# Side-chain recognition between a nanobody and VHS1022

The target is the VHS1022 protein, or possibly one domain of it. The site lies on its helices, where alanine, valine, isoleucine and leucine side chains sit among charged and amide-bearing neighbours.

Target sequence: MFNVQIINARNLAKKGANLVSTAQINNANRETLESVVKLADRAQELYAIVKESEGGEIPANIKSFIRNADNLRKDYSARAIDPAYSRPERATFETLGNDLSVIVRLAAEIK

Starting nanobody sequence: EVQLVESGGGLVQAGGSLRLSCVASGIILSTFLNAWYRQPPGNERDWVATIIGEFTNYADSVKGRFTVSRDNAKNTLYLQMNSLEPEDTATYYCWDYKHNIWGQGTLVTVSS

Modelled complex:
Amino acid sequence: MFNVQIINARNLAKKGANLVSTAQINNANRETLESVVKLADRAQELYAIVKESEGGEIPANIKSFIRNADNLRKDYSARAIDPAYSRPERATFETLGNDLSVIVRLAAEIK
Amino acid sequence: EVQLVESGGGLVQAGGSLRLSCVASGIILSTFLNAWYRQPPGNERDWVATIIGEFTNYADSVKGRFTVSRDNAKNTLYLQMNSLEPEDTATYYCWDYKHNIWGQGTLVTVSS
Repeated sequence: MFNVQIINARNLAKKGANLVSTAQINNANRETLESVVKLADRAQELYAIVKESEGGEIPANIKSFIRNADNLRKDYSARAIDPAYSRPERATFETLGNDLSVIVRLAAEIK
Repeated sequence: EVQLVESGGGLVQAGGSLRLSCVASGIILSTFLNAWYRQPPGNERDWVATIIGEFTNYADSVKGRFTVSRDNAKNTLYLQMNSLEPEDTATYYCWDYKHNIWGQGTLVTVSS
């Protein structure tokens, strides 16, 4: 019963960690790296809350997490098609945006 | 005084192993994000490995050969490097995201 929520929260935290690695592999600029690291940090905090309560507690700030993740997704999706950025930069934003779409869906399952 | 100090580098034959250490003083290493980077001679600094909470990630070139770990009680970040190749020759740096500080680096030379 509670194991499903722990699994979901762990998967979210793992996807957050992978998002940071994507930014590092692609040499994302400092602003982008800081934004994805901040989001990954929040996912770690959510996971800690769910794990400590043995899956019985839904973190109070899950809604703000989803909003922040979706805002980043929208921003990076827009940058991915913005000709002001180079082709490698646009490709990086596209990959990060796709990863964020998965993160938003995973976070929505923690209820 | 805030600093990160890497150690454990040296000269090793291809196929060998080394363990790098990064000891923090004046700060507590982030319980969140620490990373290893490396700078091959004449090249830019490349990402090697990251630890975030219980999760680790690696550059493709080192997966299966390198392991990052952290001992919070000793305020130390580690990089275990196995099956070393000449292409691993570089100065290795540890990084603490929270304080945005780097160590001085430790040189690893892998001879064939």

All structures and binding outcomes here are computed, and none has experimental support. Residues are numbered sequentially along each chain, without an antibody numbering scheme.

In the starting model, the binder's CDR2 loop lays Ile52 and Phe55 around target Ala17, while its Glu54 forms salt bridges with target Arg10 and Lys51. Binder Tyr37, Trp47 and Thr50 hydrogen-bond to target Gln24. CDR1 reaches target Val20, Val37 and Asp41, and CDR3 meets target Arg30, Glu34 and Val37. Every mutation is in the binder, and each variant is compared with the baseline, the best design up to that point.

## F55L

The predicted consequence of F55L is much weaker binding. In CDR2, Phe55 spreads across target Arg10, Ala13, Lys14, Ala17 and Gln44. Leucine no longer reaches Arg10 or Gln44, and binder Glu54 stops resting against target Tyr47. Hydrogen bonds appear elsewhere in the loop, but apparently cannot make up for the broad aromatic surface. Phe55 is retained.

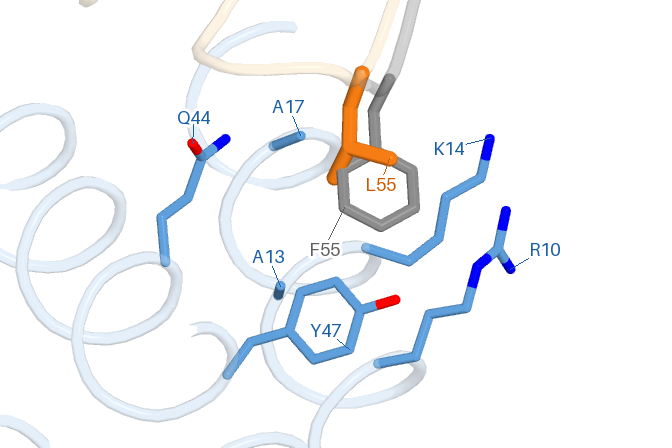
F55L beside target Arg10, Ala13, Lys14, Ala17 and Gln44, with the old side chain gray, the new one orange and target residues blue. In every panel, a dashed line is a polar contact in that particular model; some don't hold up in repeat predictions, and the text doesn't count them.

## F55I

F55I is expected to make the nanobody bind less well. Like leucine, isoleucine covers only target Ala13, Lys14 and Ala17, and the packing between binder Glu54 and target Tyr47 again disappears. Hydrophobicity alone seems insufficient at this position, and the baseline stands.

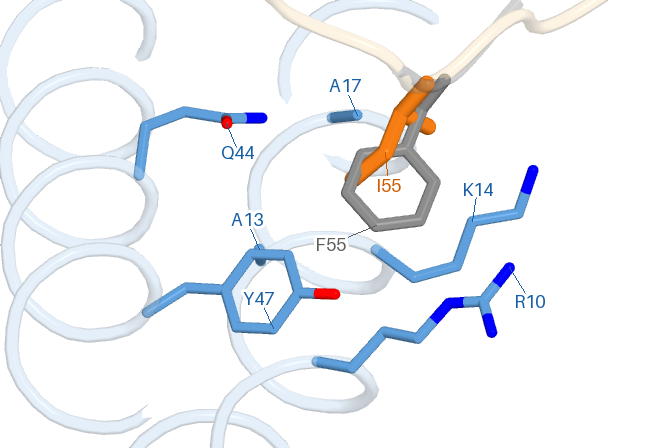
F55I with target Arg10, Ala13, Lys14, Ala17, Gln44 and Tyr47.

## I52L and F55R

With I52L and F55R, the modelled association deteriorates sharply. Binder Ile52 ordinarily lies against target Ala17, Val20 and Gln44, but this variant cannot be placed reliably, so its contacts are unknown. Arginine might be repelled by target Arg10 and Lys14, although the two mutations cannot be judged separately. Neither is kept.

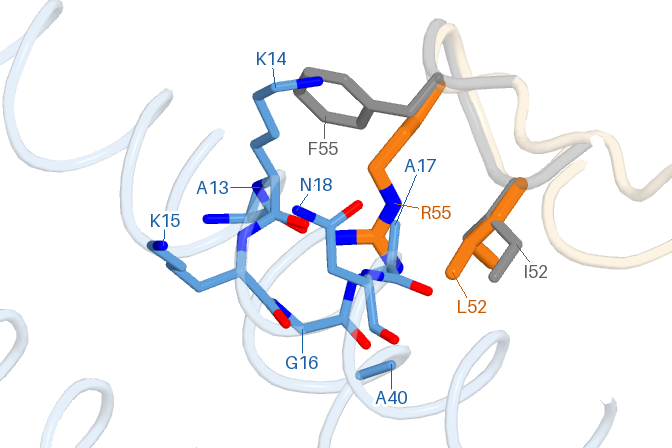
F55R and I52L, overlaid on the earlier design's pose, near target Ala13, Lys14, Ala17 and Ala40.

## F32I and T50S

For F32I and T50S together, the computed result is much stronger binding. Isoleucine in CDR1 touches target Asp41 as phenylalanine did, and serine in CDR2 preserves threonine's hydrogen bond to target Gln24 while shedding a methyl group. Binder Glu54 loses its hold on target Tyr47. These contacts do not explain the gain, and neither mutation can claim it alone. Both enter the baseline.

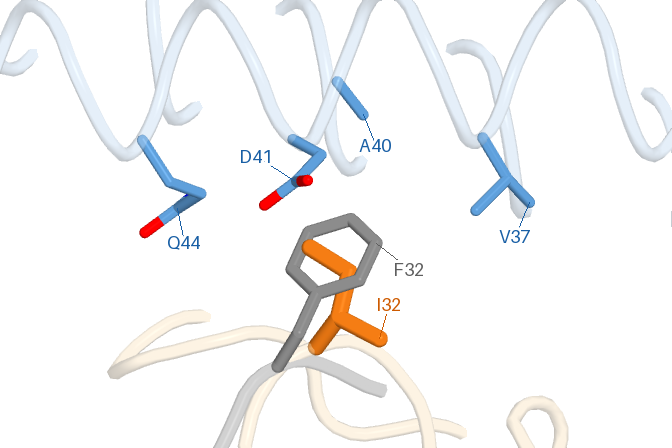
F32I with target Val37, Ala40, Asp41 and Gln44.

## I52V

I52V leaves the nanobody's predicted binding about the same. Valine, one carbon smaller, still meets target Ala17 and Gln44 but falls short of Val20. This CDR2 position appears to tolerate a smaller branched side chain, though the baseline keeps Ile52.

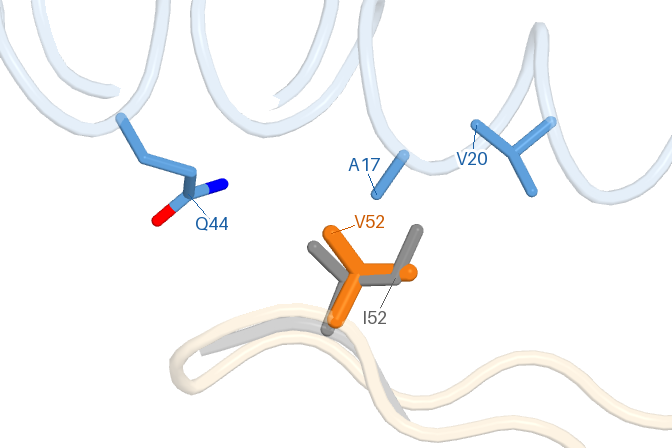
I52V with target Ala17, Val20 and Gln44.

## I32T and Y97I

With I32T and Y97I, association is predicted to weaken. The small, polar threonine gives up target Asp41 and finds no lasting partner. In CDR3, Tyr97 spans target Arg30, Leu33 and Val37, whereas isoleucine reaches only Val37. Either loss of buried surface could be responsible, and both mutations are dropped.

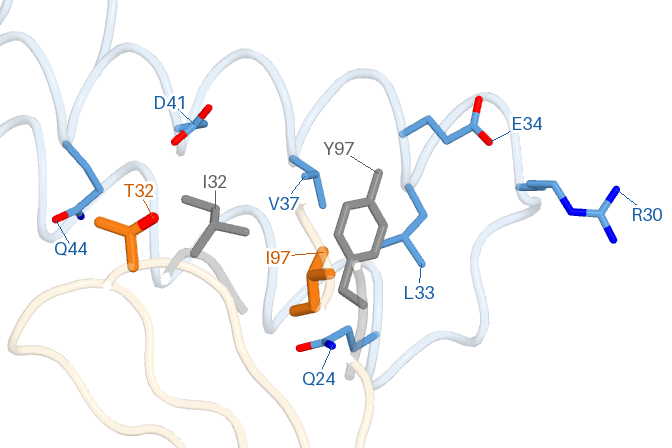
Y97I and I32T with target Arg30, Leu33, Val37 and Asp41.

## L33I

The modelled effect of L33I is a large loss of binding. Binder Leu33, in CDR1, rests on target Val20, while its isomer touches target Val37 instead. Binder Tyr97 also loses contact with the target's own Leu33. Since side-chain volume is unchanged, the particular shape of isoleucine may fit poorly here. Leucine stays.

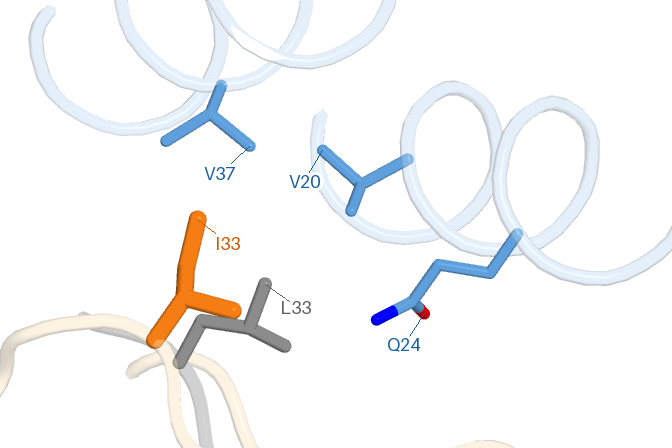
L33I with target Val20, Gln24 and Val37.

## N34S

N34S makes little difference to how the nanobody is expected to bind. Neither asparagine nor serine at this CDR1 position engages the target consistently. Binder Ile32 slips off target Asp41, and binder Tyr97 off target Leu33, without evident cost. The mutation is not carried forward.

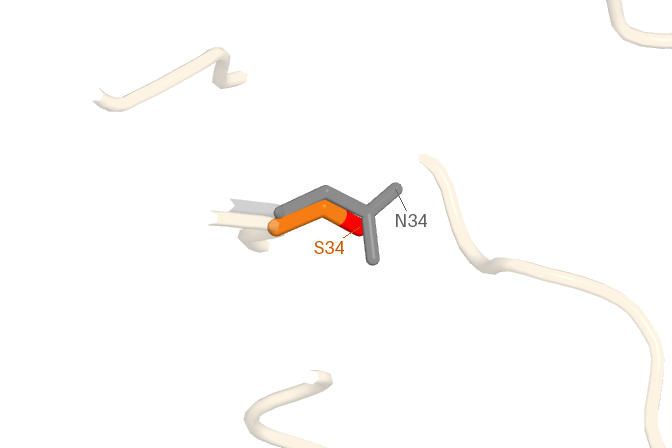
N34S, with no target residue near enough to be drawn.

## I52L and F55Y

With I52L and F55Y, the computed association weakens. Leucine keeps target Ala17 and Val20, and trades packing against target Gln44 for a backbone hydrogen bond to it. Tyrosine preserves most of the ring's contacts but loses target Arg10, whose salt bridge to binder Glu54 also breaks. Binder Ile32 leaves target Asp41 as well. The added hydroxyl may disturb the Arg10 end of the site, but leucine could share the responsibility. Neither is adopted.

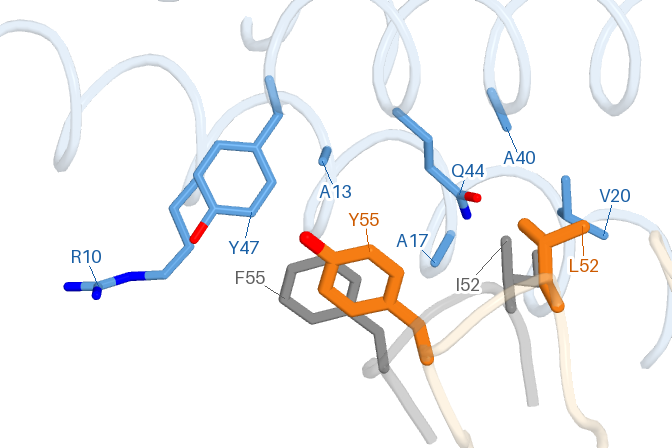
F55Y and I52L with target Arg10, Ala13, Ala17, Val20 and Gln44.

## G53A and N100S

The predicted consequence of G53A with N100S is far poorer binding. At CDR2 position 53, alanine only grazes target Gln44, as glycine does. In CDR3, serine loses the faint contact of Asn100 with target Arg30, and binder Tyr97 parts from target Leu33. Such small changes hardly explain the result. The loop may need a backbone conformation that favors glycine, but this pair cannot establish that. The baseline is unchanged.

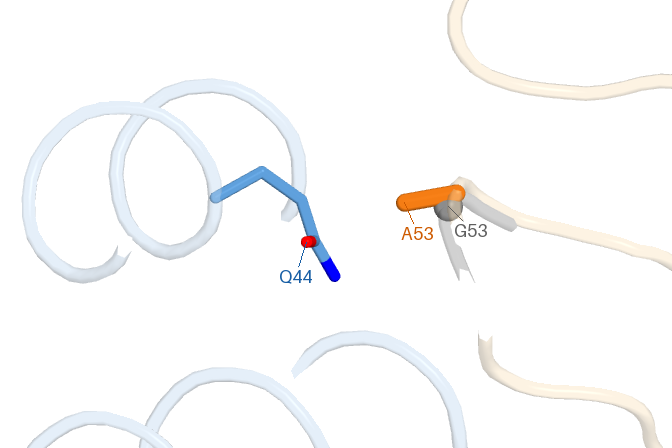
G53A beside target Gln44.

## I28T and I52V

I28T and I52V leave the nanobody binding much as before in the model. Position 28 in CDR1 makes no persistent target contact with either side chain. Val52 touches target Ala17 and Val20, this time giving up Gln44, which again suggests some latitude in how this position is filled. The pair is set aside.

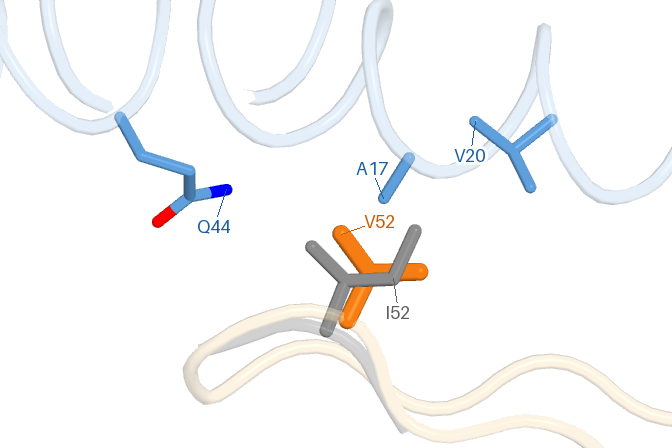
I52V near target Ala17, Val20 and Gln44.

## N57V

With N57V, the predicted association improves. In CDR2, Asn57 lies against target Ser21 and hydrogen-bonds to it. Valine forfeits that bond but covers both Ser21 and target Ala17. Elsewhere, binder Glu54 regains packing with target Tyr47 and loses its salt bridge to target Arg10, while binder Ile32 and Ile52 stop packing against target Asp41 and Gln44, respectively.

A plausible reading is that burying the alanine's methyl group is worth more than a hydrogen bond for which water competes. Val57 joins the baseline.

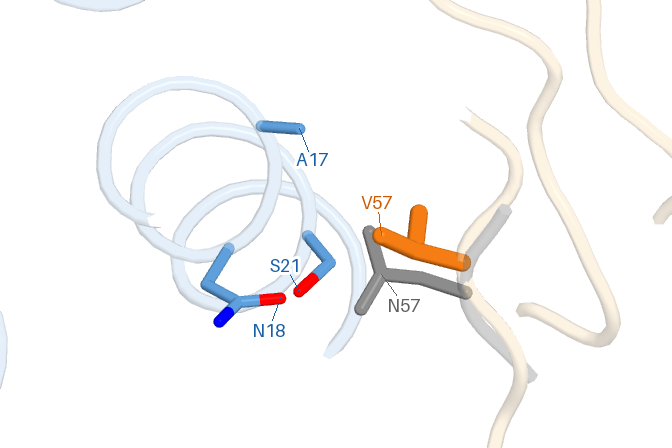
N57V with target Ala17, Asn18 and Ser21.

## I32F and I52V

For I32F with I52V, the computed result is stronger binding. Binder Ile32 now only brushes target Val37 and Asp41, whereas the restored phenylalanine lies across Val37, Ala40, Asp41 and Gln44. Val52 retains isoleucine's contacts with target Ala17 and Val20 and its backbone hydrogen bond to target Gln44, which now also bonds to the backbone of binder Glu54.

The ring's wider reach is an attractive explanation, since I52V was neutral earlier. That was a different baseline, however, and the smaller valine may help the ring settle. Both mutations are carried forward.

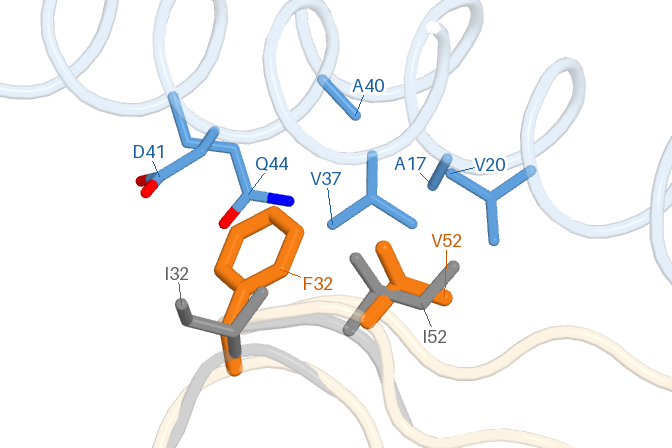
I52V and I32F with target Ala17, Val20, Val37, Ala40, Asp41 and Gln44.

## A35G and G53D

A35G and G53D are expected to make the nanobody bind far less well. Glycine removes the light contact of CDR1 Ala35 with target Gln24, and binder Tyr37 loses its hydrogen bond to that glutamine. Asp53 presses against target Gln44, while the backbone bonds to Gln44 from binder Val52 and Glu54 vanish. Polar contacts thus suffer at both glutamines, and either disturbance could account for the decline. Neither mutation is kept.

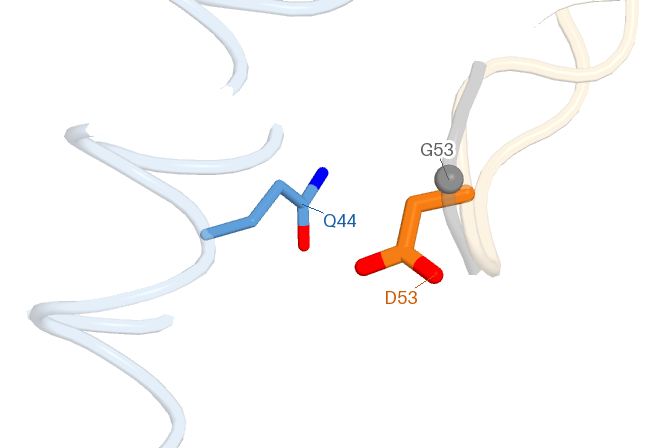
G53D beside target Gln44.

## Y97F

With Y97F, the modelled association holds. Phenylalanine reproduces tyrosine's packing against target Arg30, Leu33, Glu34 and Val37. The hydrogen bond to Arg30 survives because it comes from the binder's backbone. The hydroxyl therefore appears dispensable, though the baseline retains Tyr97.

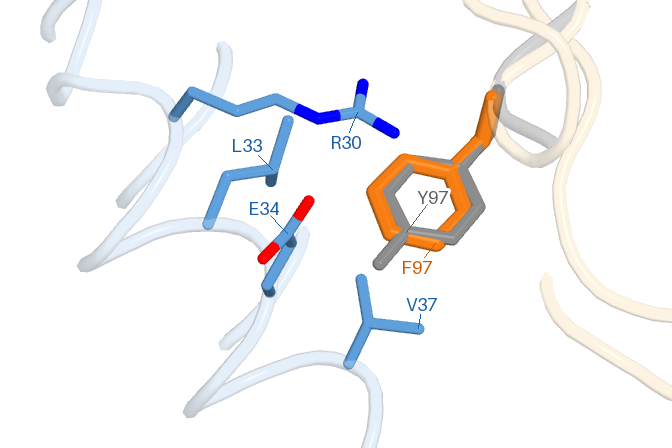
Y97F with target Arg30, Leu33, Glu34 and Val37.

## L33V

The predicted effect of L33V on binding is negligible. Valine exchanges target Val20 for target Val37, just as isoleucine did on an earlier baseline. Neither that exchange nor branching near the backbone can therefore explain isoleucine's penalty alone. Its extra bulk in a branched shape, or the different surrounding residues, may matter. Binder Leu33 remains.

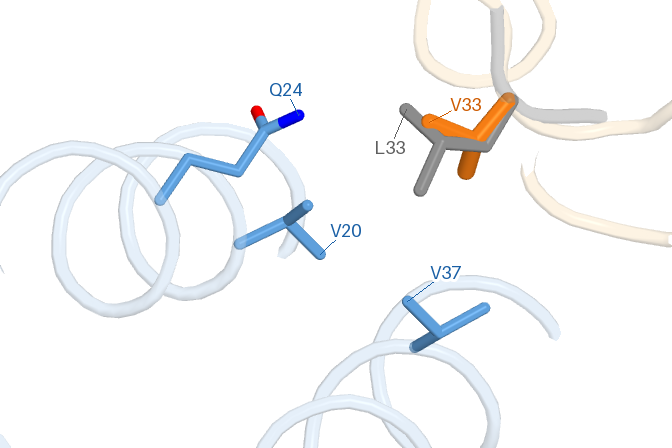
L33V with target Val20, Gln24 and Val37.

## E54M

E54M leaves the nanobody's computed binding about level. Methionine gives up the salt bridge to target Lys51 but keeps the contact with target Tyr47 and the backbone hydrogen bond to target Gln44, against which it now also packs. The added packing may offset the lost charge pair, or the salt bridge may contribute little. Glu54 is retained.

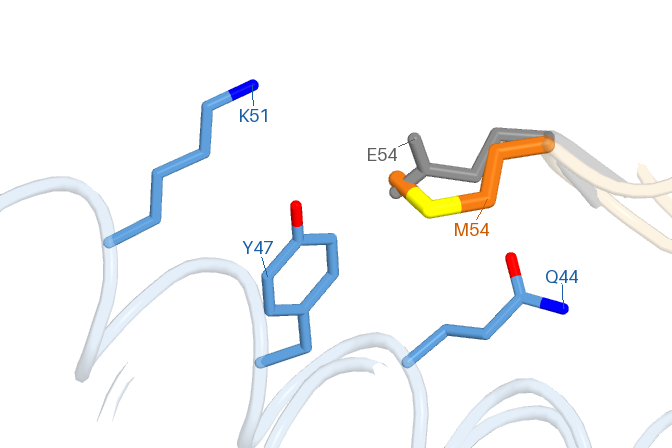
E54M with target Gln44, Tyr47 and Lys51.

## The resulting design

The best design is the baseline established by I32F and I52V. It differs from the start by T50S, I52V and N57V, since position 32 has returned to phenylalanine. It is predicted to bind far better than the starting nanobody, and its interface is modelled with confidence.

Final nanobody sequence: EVQLVESGGGLVQAGGSLRLSCVASGIILSTFLNAWYRQPPGNERDWVASIVGEFTVYADSVKGRFTVSRDNAKNTLYLQMNSLEPEDTATYYCWDYKHNIWGQGTLVTVSS

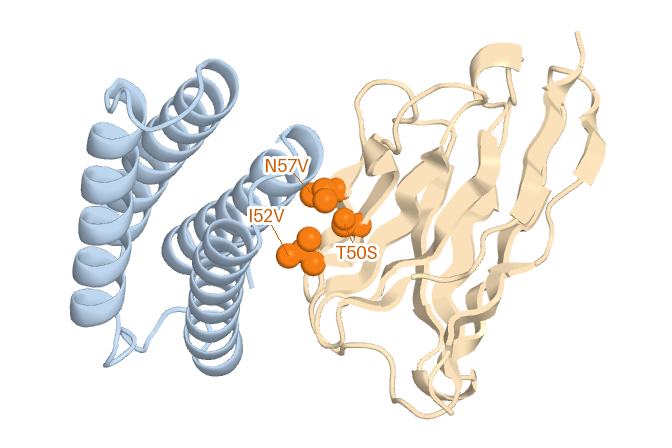
The whole final complex, with the target pale blue, the binder pale orange and the side chains that differ from the start as orange spheres.

## What VHS1022 asks of a binder

The predictions favor aromatic rings spread over the helical surface. Binder Phe55 covers the patch around target Ala13 and Ala17, and Phe32, in company with Val52, covers target Val37, Ala40, Asp41 and Gln44. Either tyrosine or phenylalanine serves at binder position 97, over target Leu33 and its neighbours. Compact aliphatic side chains suit the remaining nonpolar contacts: valine at binder position 57, valine or isoleucine at 52, and leucine or valine at 33.

The favored polar contacts centre on target glutamines. Gln24 bonds to binder Ser50 and to the framework residues Tyr37 and Trp47, although the latter two are untested by mutation. Gln44 bonds to the binder's backbone at positions 52 and 54, and the charge at 54 appears optional.

The predictions argue against leucine or isoleucine at binder position 55 and against isoleucine at 33. Other warnings come only from paired mutations: arginine or tyrosine at 55 with Leu52, Thr32 with Ile97, Ala53 with Ser100, and Asp53 with Gly35. The cautious course is to preserve the binder's Gly53, Ala35 and Asn100 along with its aromatic rings.